# Fitting a helical minibinder to a phage GroES protein

A site built mostly from strands and loops poses two chemical problems at once. Its exposed hydrophobic side chains need covering, while the backbone groups between them need hydrogen-bond partners once water is displaced. Such a site was the subject here, on a GroES-family chaperonin protein from an uncultured Caudovirales phage.

Target sequence: MLINKNTVASGDIACFKLVNGDEIVAKVVELLGDGFLVNRPCTVIPSQQGLGLMQSLISADINTNITLSKSHVIMYAPVITDIENHYIRTTTGIQPAKSGIIT

Starting minibinder, 90 residues: GAARRRRLRLSPEHLRQMARKFRFNIDVFRDAAGGDMSPAERRRFERLVERHRREARRLLRIAEAQGSPLAREFRSQERALTALLREVRQ

Here is the predicted structure of the unmutated complex.
Amino acid sequence: MLINKNTVASGDIACFKLVNGDEIVAKVVELLGDGFLVNRPCTVIPSQQGLGLMQSLISADINTNITLSKSHVIMYAPVITDIENHYIRTTTGIQPAKSGIIT
Amino acid sequence: GAARRRRLRLSPEHLRQMARKFRFNIDVFRDAAGGDMSPAERRRFERLVERHRREARRLLRIAEAQGSPLAREFRSQERALTALLREVRQ
């Protein structure tokens, strides 16, 4: 338990409230000066079973690290344990593509 | 190179990955549509489903142009997203 942290660290599963009102959950790969490098972002939506996590990016390779600019993040925090477990279960069943996009 | 094809080409593996992501997200949308949503949640849900429908239509066109068997799946996904929009707008 990270009692003394109000921020995220590399390796955390964190939620990010975006300026467009969306909330995403992602694994933090690296803290950047003006943002975050994250992996496998999921967008939060309502669910009959609580919280639904959908794939945020369709066209990106699933293992590609994504930059979140701090200018587009209103607030962020590590997720609670139940959400972390849900995220891990959700993301471990999806396999990366072997070839890149040709264009 | 100036002599490039104009049309986007996607590898079969990437088409399969995108089809799986759409299938996954449609299941999440169906679950959400079965529950109660506030007016604000419904408007946001509608925008998300509409964006997915536009993307599915684009991928359908790409798959058709490439002769991919996944064209049938993207067509089915576009139809499912259209049905969800009708439900949420009622």

All structures and outcomes came from computational assessment of the interface, and none was measured experimentally.

In the starting model, binder helix 2 ran from target Ile62 and Ile58, past Gln55 and Met54, to the loop carrying Ser47 and Gln48. Helix 3 added contacts with target Met54, Pro46, Val44 and Asp22. Each new design was made from, and compared with, the working design, meaning the best one up to that point.

## 1. F29N and R58Q

Combining F29N in helix 2 with R58Q in helix 3 gave a large predicted loss. Binder Phe29 had rested against target Ile45 and Met54, whereas Arg58 had no stable contact. The variant could not be placed reliably on the target. Removing hydrophobic cover was a plausible cause, although neither mutation was tested alone.

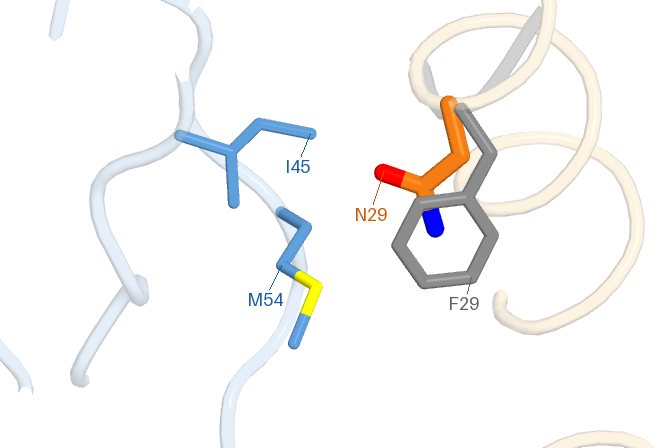
F29N, overlaid on the earlier pose near target Ile45 and Met54, with the old side chain in gray, the new one in orange and target residues in blue. These views use one predicted model apiece and draw its polar contacts as dashes; the text follows the consensus of the predictions, so the two can differ.

## 2. M37L

M37L, in the loop between helices 2 and 3, ranked better. Binder Met37 had made no lasting contact, but Leu37 settled against target Pro46. The branched, less flexible leucine probably offered the proline ring a steadier nonpolar surface. M37L entered the working design.

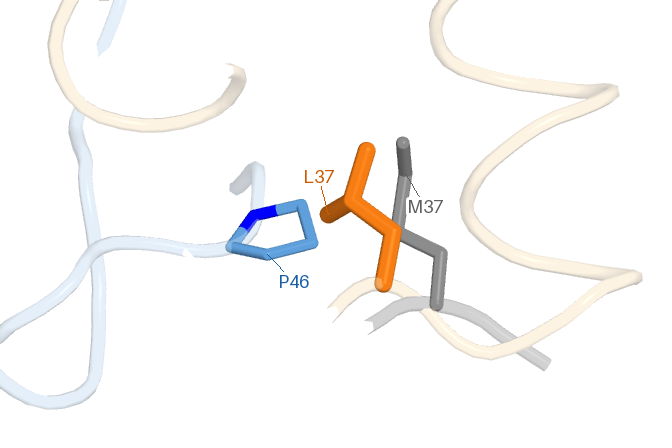
M37L beside target Pro46.

## 3. V28A

With V28A in helix 2, the modelled interface improved. Binder Val28 had pressed against target Ile45, Gly52, Leu53 and Met54, while Ala28 only grazed Ile45, Leu53 and Met54. Reduced contact did not itself explain the gain, but alanine may have relieved crowding or suited the helix better. The mutation was kept.

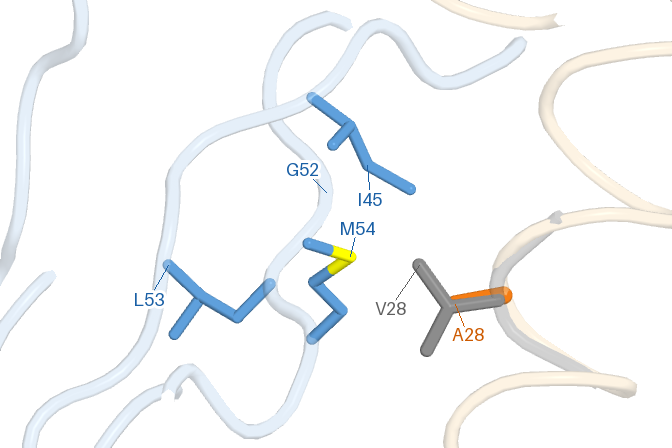
V28A with target Ile45, Gly52, Leu53 and Met54.

## 4. F24Y and F29Y

The helix 2 pair F24Y and F29Y was computed to be strongly unfavorable. Binder Phe24 had contacted target Leu53, Met54 and Thr90. Tyr24 still lay against the latter two and formed hydrogen bonds to Thr90 and the Leu53 backbone. Binder Tyr29 kept target Met54 but lost Ile45, and His52 reached target Ile58. The new bonds may not have repaid the cost of burying hydroxyl groups, and the pair was discarded.

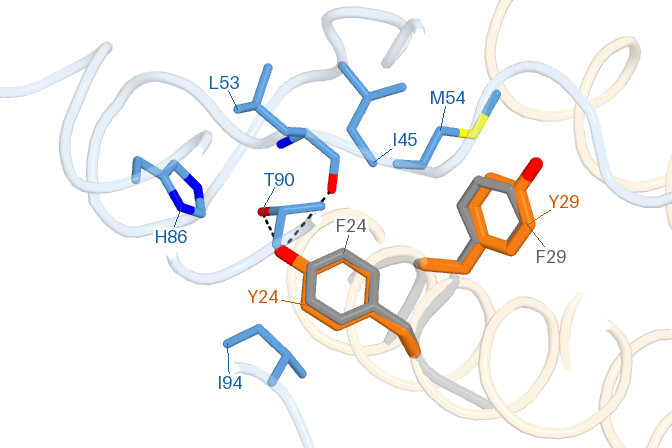
F24Y and F29Y near target Ile45, Leu53, Met54 and Thr90, with the old binder overlaid on the new pose.

## 5. N25L and L59M

The design carrying N25L in helix 2 and L59M in helix 3 ranked far worse. Binder Asn25 had fitted against target Met54 and Gln55 and hydrogen-bonded to the Gln55 backbone, while Leu59 had only brushed target Ile58. No dependable binding pose emerged. A leucine side chain cannot supply that hydrogen bond, which made N25L the likelier, though unproven, cause.

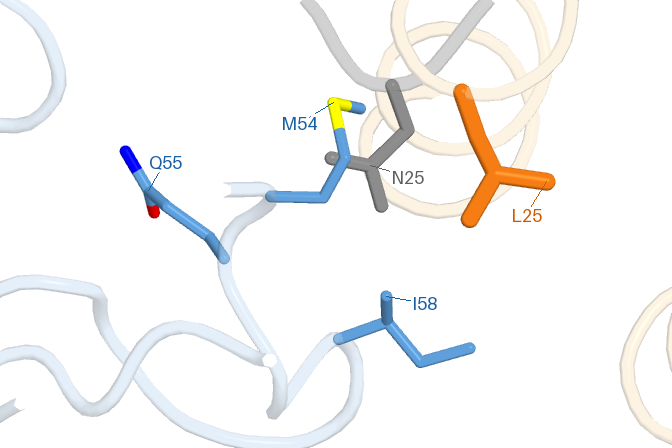
N25L with target Met54, Gln55 and Ile58.

## 6. M18A

M18A in helix 2 left the ranking essentially unchanged. Binder Met18 had covered target Ile58 and Ser59, whereas Ala18 scarcely reached Ile58. Binder His14 and His52 gained contacts with target Asp61 and Ile58, respectively, while Phe24 lost target Met54 and Phe29 lost target Ile45. These shifts may have cancelled out, and the working design retained methionine.

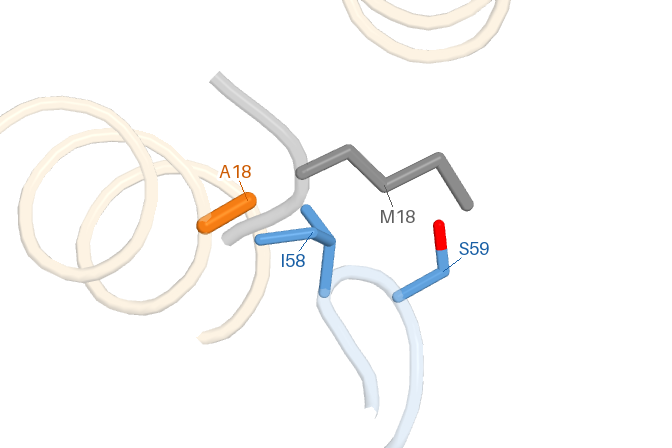
M18A beside target Ile58 and Ser59.

## 7. F22Y and N25T

Introducing F22Y and N25T into helix 2 was expected to reduce affinity greatly. Binder Phe22 had leaned on target Ile58, and Asn25 had bonded to the backbone of target Gln55. The variant's placement was too uncertain to assign contacts. Threonine may have been too short to replace asparagine, but the added tyrosine hydroxyl could also have contributed.

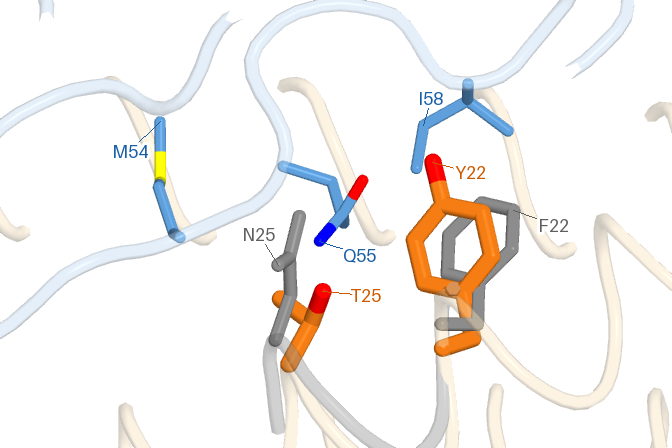
F22Y and N25T, overlaid on the earlier pose near target Met54, Gln55 and Ile58.

## 8. K21P

The modelled interface deteriorated sharply with K21P in helix 2. Binder Lys21 had stretched along target Gln55, Ile58 and Ile62 and hydrogen-bonded to the backbone of Leu57 and Ala60. Pro21 retained only Ile58. Binder Gln17 and Met18 also lost contacts, although Glu55 gained one with target Ile58. Besides removing the lysine's bonds, proline probably disturbed the helix.

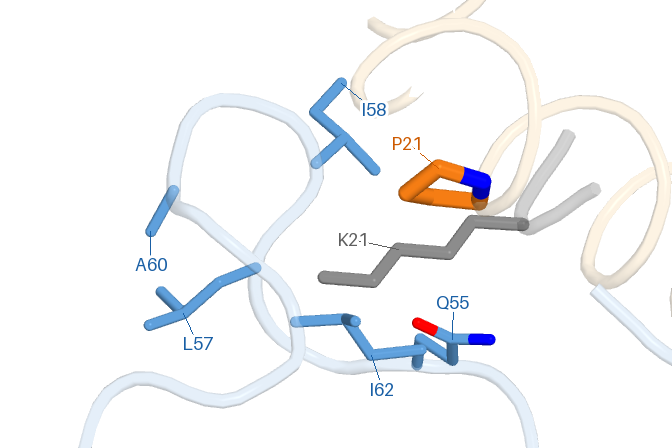
K21P with target Gln55, Leu57, Ile58, Ala60 and Ile62.

## 9. H52Y

H52Y in helix 3 produced a large predicted loss. Binder His52 had touched target Met54. Tyr52 kept that contact, added target Ile58 and hydrogen-bonded to the Gln55 backbone. Binder Phe29 lost target Ile45, but that had also happened without penalty in design 6. The contacts therefore did not explain the result.

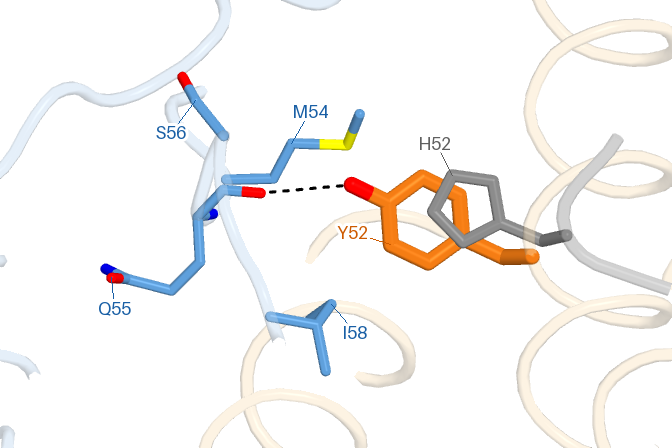
H52Y among target Met54, Gln55, Ser56 and Ile58.

## 10. K21Q

K21Q in helix 2 ranked far below the working design. Binder Gln21 contacted only target Gln55, giving up Ile58, Ile62 and the backbone bonds to Leu57 and Ala60. Binder Gln17 lost its bond to target Ile62, while His52 gained target Ile58. Because glutamine suits helices, this result suggested that lysine's reach and charged tip mattered in their own right.

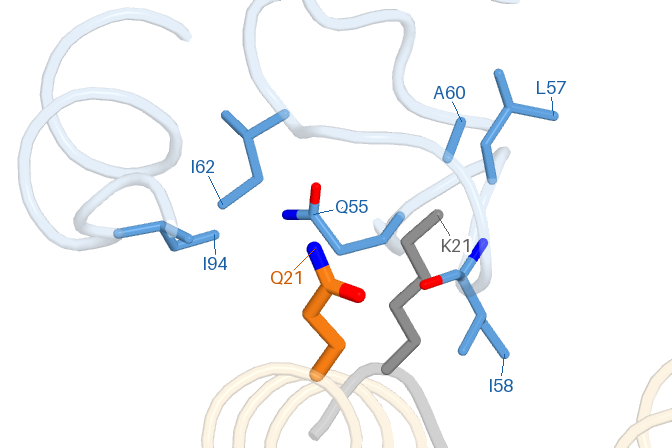
K21Q near target Gln55, Leu57, Ile58, Ala60 and Ile62.

## 11. M18A and F22L

Together, M18A and F22L in helix 2 were computed to be favorable. Binder Leu22 preserved phenylalanine's contact with target Ile58, which Ala18 only skimmed. Binder His52 and Glu55 now met that isoleucine too, His14 reached target Asp61, and Phe29 lost target Ile45.

Since M18A alone had been neutral, the gain pointed to F22L, by itself or in combination. Smaller side chains may have let helix 3 approach the target loop. Both mutations were carried forward.

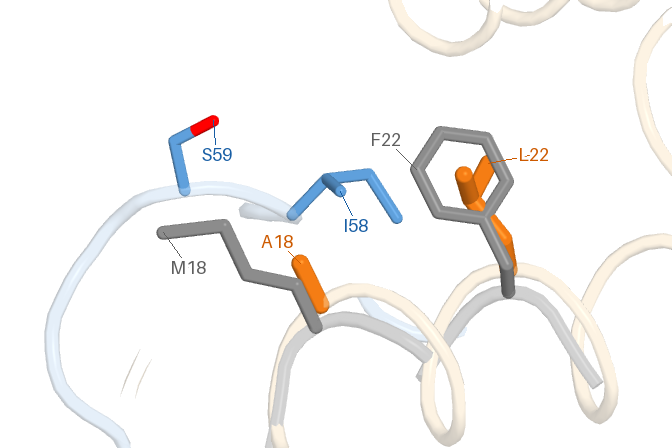
M18A and F22L beside target Ile58 and Ser59.

## 12. F45L and L59F

The helix 3 mutations F45L and L59F were expected to enhance affinity. Binder position 45 had no persistent target contact before or after. Phe59, however, lay against target Ile58 and Ser59, which Leu59 had hardly reached. Binder Phe29 also regained target Ile45, and Ala32 met target Pro46. The larger ring offered the simplest explanation, though an indirect effect of F45L remained possible. Both joined the working design.

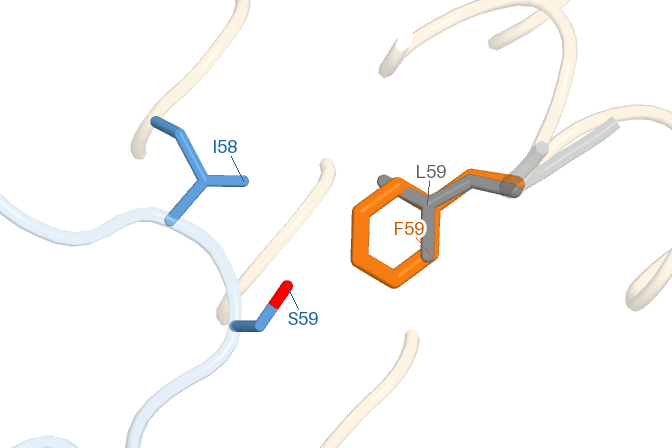
L59F with target Ile58 and Ser59.

## 13. L22E

A large predicted loss followed L22E in helix 2. Binder Glu22 still contacted target Ile58, but Phe29, Ala32 and Leu48 parted from target Ile45, Pro46 and Met54, respectively. A carboxylate is costly to bury beside an isoleucine, and accommodating it may have shifted the whole binder.

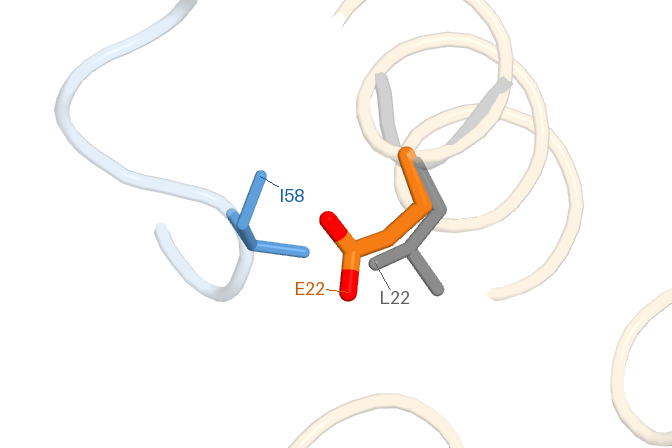
L22E beside target Ile58.

## 14. A2D

A2D in helix 1 was computed to be about neutral. Neither alanine nor aspartate made a sustained target contact, so the added charge presumably stayed in solvent. The mutation was not adopted.

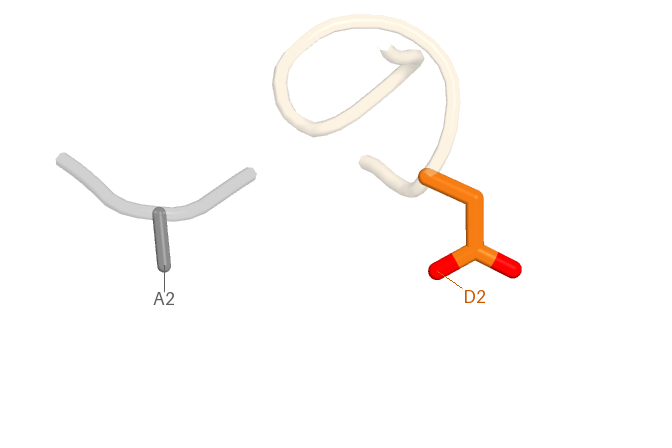
A2D, with the old binder overlaid on the new pose and no target residue near enough to draw.

## 15. D31N and G35Q

D31N in helix 2, paired with G35Q in the following loop, ranked worse. Binder Asp31 had nestled against target Ser47 and Gln48 in a network of side-chain and backbone hydrogen bonds. Asn31 kept the bonds to Ser47 and the Gln48 backbone but lost the other Gln48 interactions. Binder Gln35 contacted both target residues, where glycine had only grazed Gln48. The thinner network may have outweighed that extra packing.

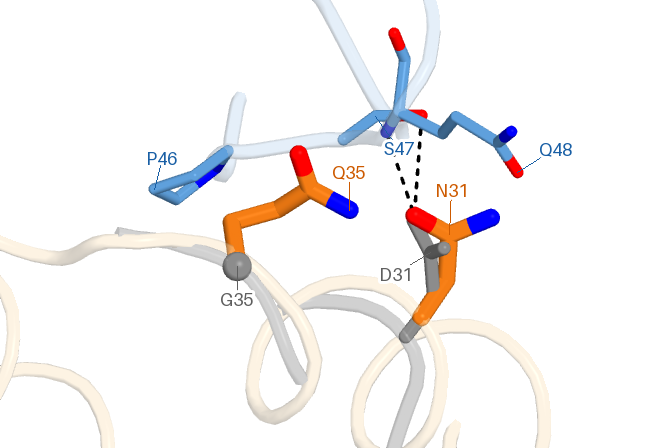
D31N and G35Q with target Pro46, Ser47 and Gln48.

## 16. E41N and R44S

With E41N and R44S in helix 3, the modelled interface deteriorated. Binder Asn41 maintained glutamate's contact with target Pro46. Ser44, however, lost arginine's salt bridge to target Asp22 and its hydrogen bond to the target Val44 backbone. Binder Asp31 also stopped packing against target Ser47. Losing the long cationic side chain was the more likely cause, although it was not isolated.

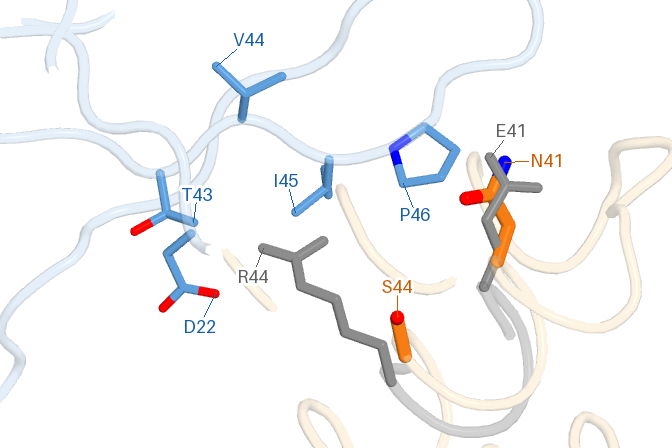
E41N and R44S near target Asp22, Val44 and Pro46.

## 17. D31Y and G34Y

Placing D31Y and G34Y in helix 2 brought a predicted loss. Binder Tyr31 made only glancing contact with target Ser47 and Gln48, without any of aspartate's hydrogen bonds. Tyr34 rested on target Gln48, which glycine had scarcely touched. Added aromatic surface seemed a poor substitute for polar pairing at this loop.

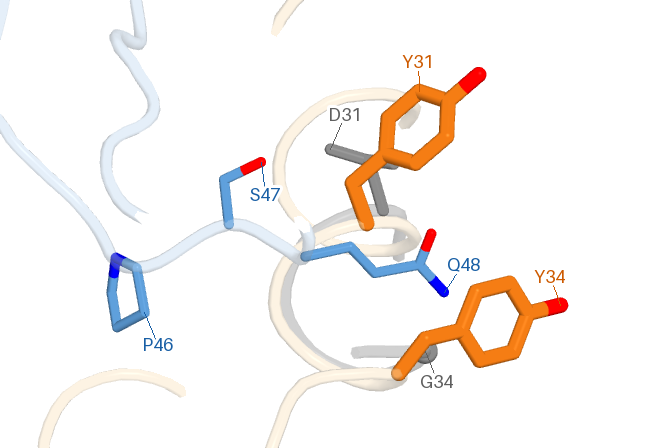
D31Y and G34Y beside target Pro46, Ser47 and Gln48.

## 18. D31E and L48E

D31E in helix 2 and L48E in helix 3 were jointly computed to be highly unfavorable. Of aspartate's network, binder Glu31 retained only the bond from its own backbone to target Gln48. Binder Glu48 still touched target Met54, but put a charge where leucine had been nonpolar. Both lost bonds and charge burial could have contributed, and the working design stayed as it was.

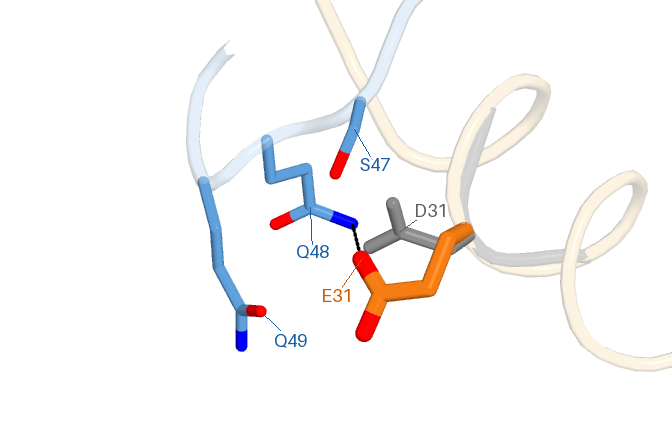
D31E near target Ser47, Gln48 and Gln49, with the old binder overlaid on the new pose.

## The resulting binder

Design 12 was the best overall, carrying M18A, F22L, V28A, M37L, F45L and L59F. It ranked far better than the starting design, and its interface was predicted with confidence.

Final sequence: GAARRRRLRLSPEHLRQAARKLRFNIDAFRDAAGGDLSPAERRRLERLVERHRREARRFLRIAEAQGSPLAREFRSQERALTALLREVRQ

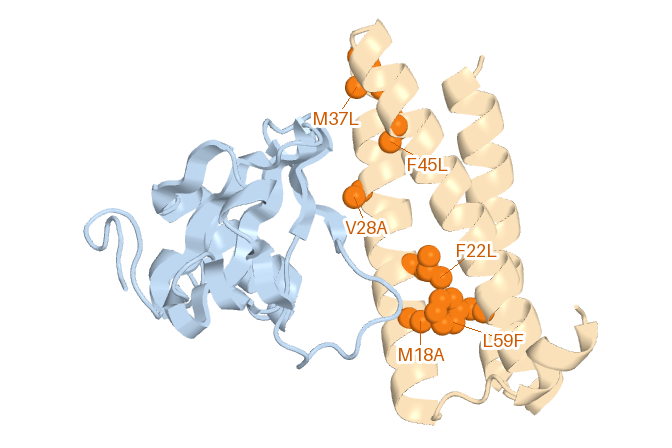
The final complex, with the target in pale blue, the binder in pale orange and side chains that differ from the start as orange spheres.

## What this target wants from a binder

The predictions favored polar side chains of the appropriate length facing the target's backbone. The clearest case was binder Lys21, bonding to target Leu57 and Ala60. Paired mutations also supported keeping Asn25 opposite target Gln55, Asp31 at target Ser47 and Gln48, and Arg44 beside target Asp22 and Val44.

Around these anchors, the models favored well-fitted nonpolar packing: binder Leu22 and Phe59 on target Ile58, Leu37 on target Pro46, and Phe24, Phe29 and Leu48 around target Met54. Alanine was preferred to valine at binder position 28 and sufficed at 18.

The predictions argued against replacing binder Lys21, placing a carboxylate at position 22 or enlarging His52 to tyrosine. With less certainty about individual mutations, they also disfavored more polar side chains at binder positions 24, 29 and 48. Preserving the existing hydrogen bonds and adjusting the hydrophobic fit around them ranked better than adding new bonds through tyrosines.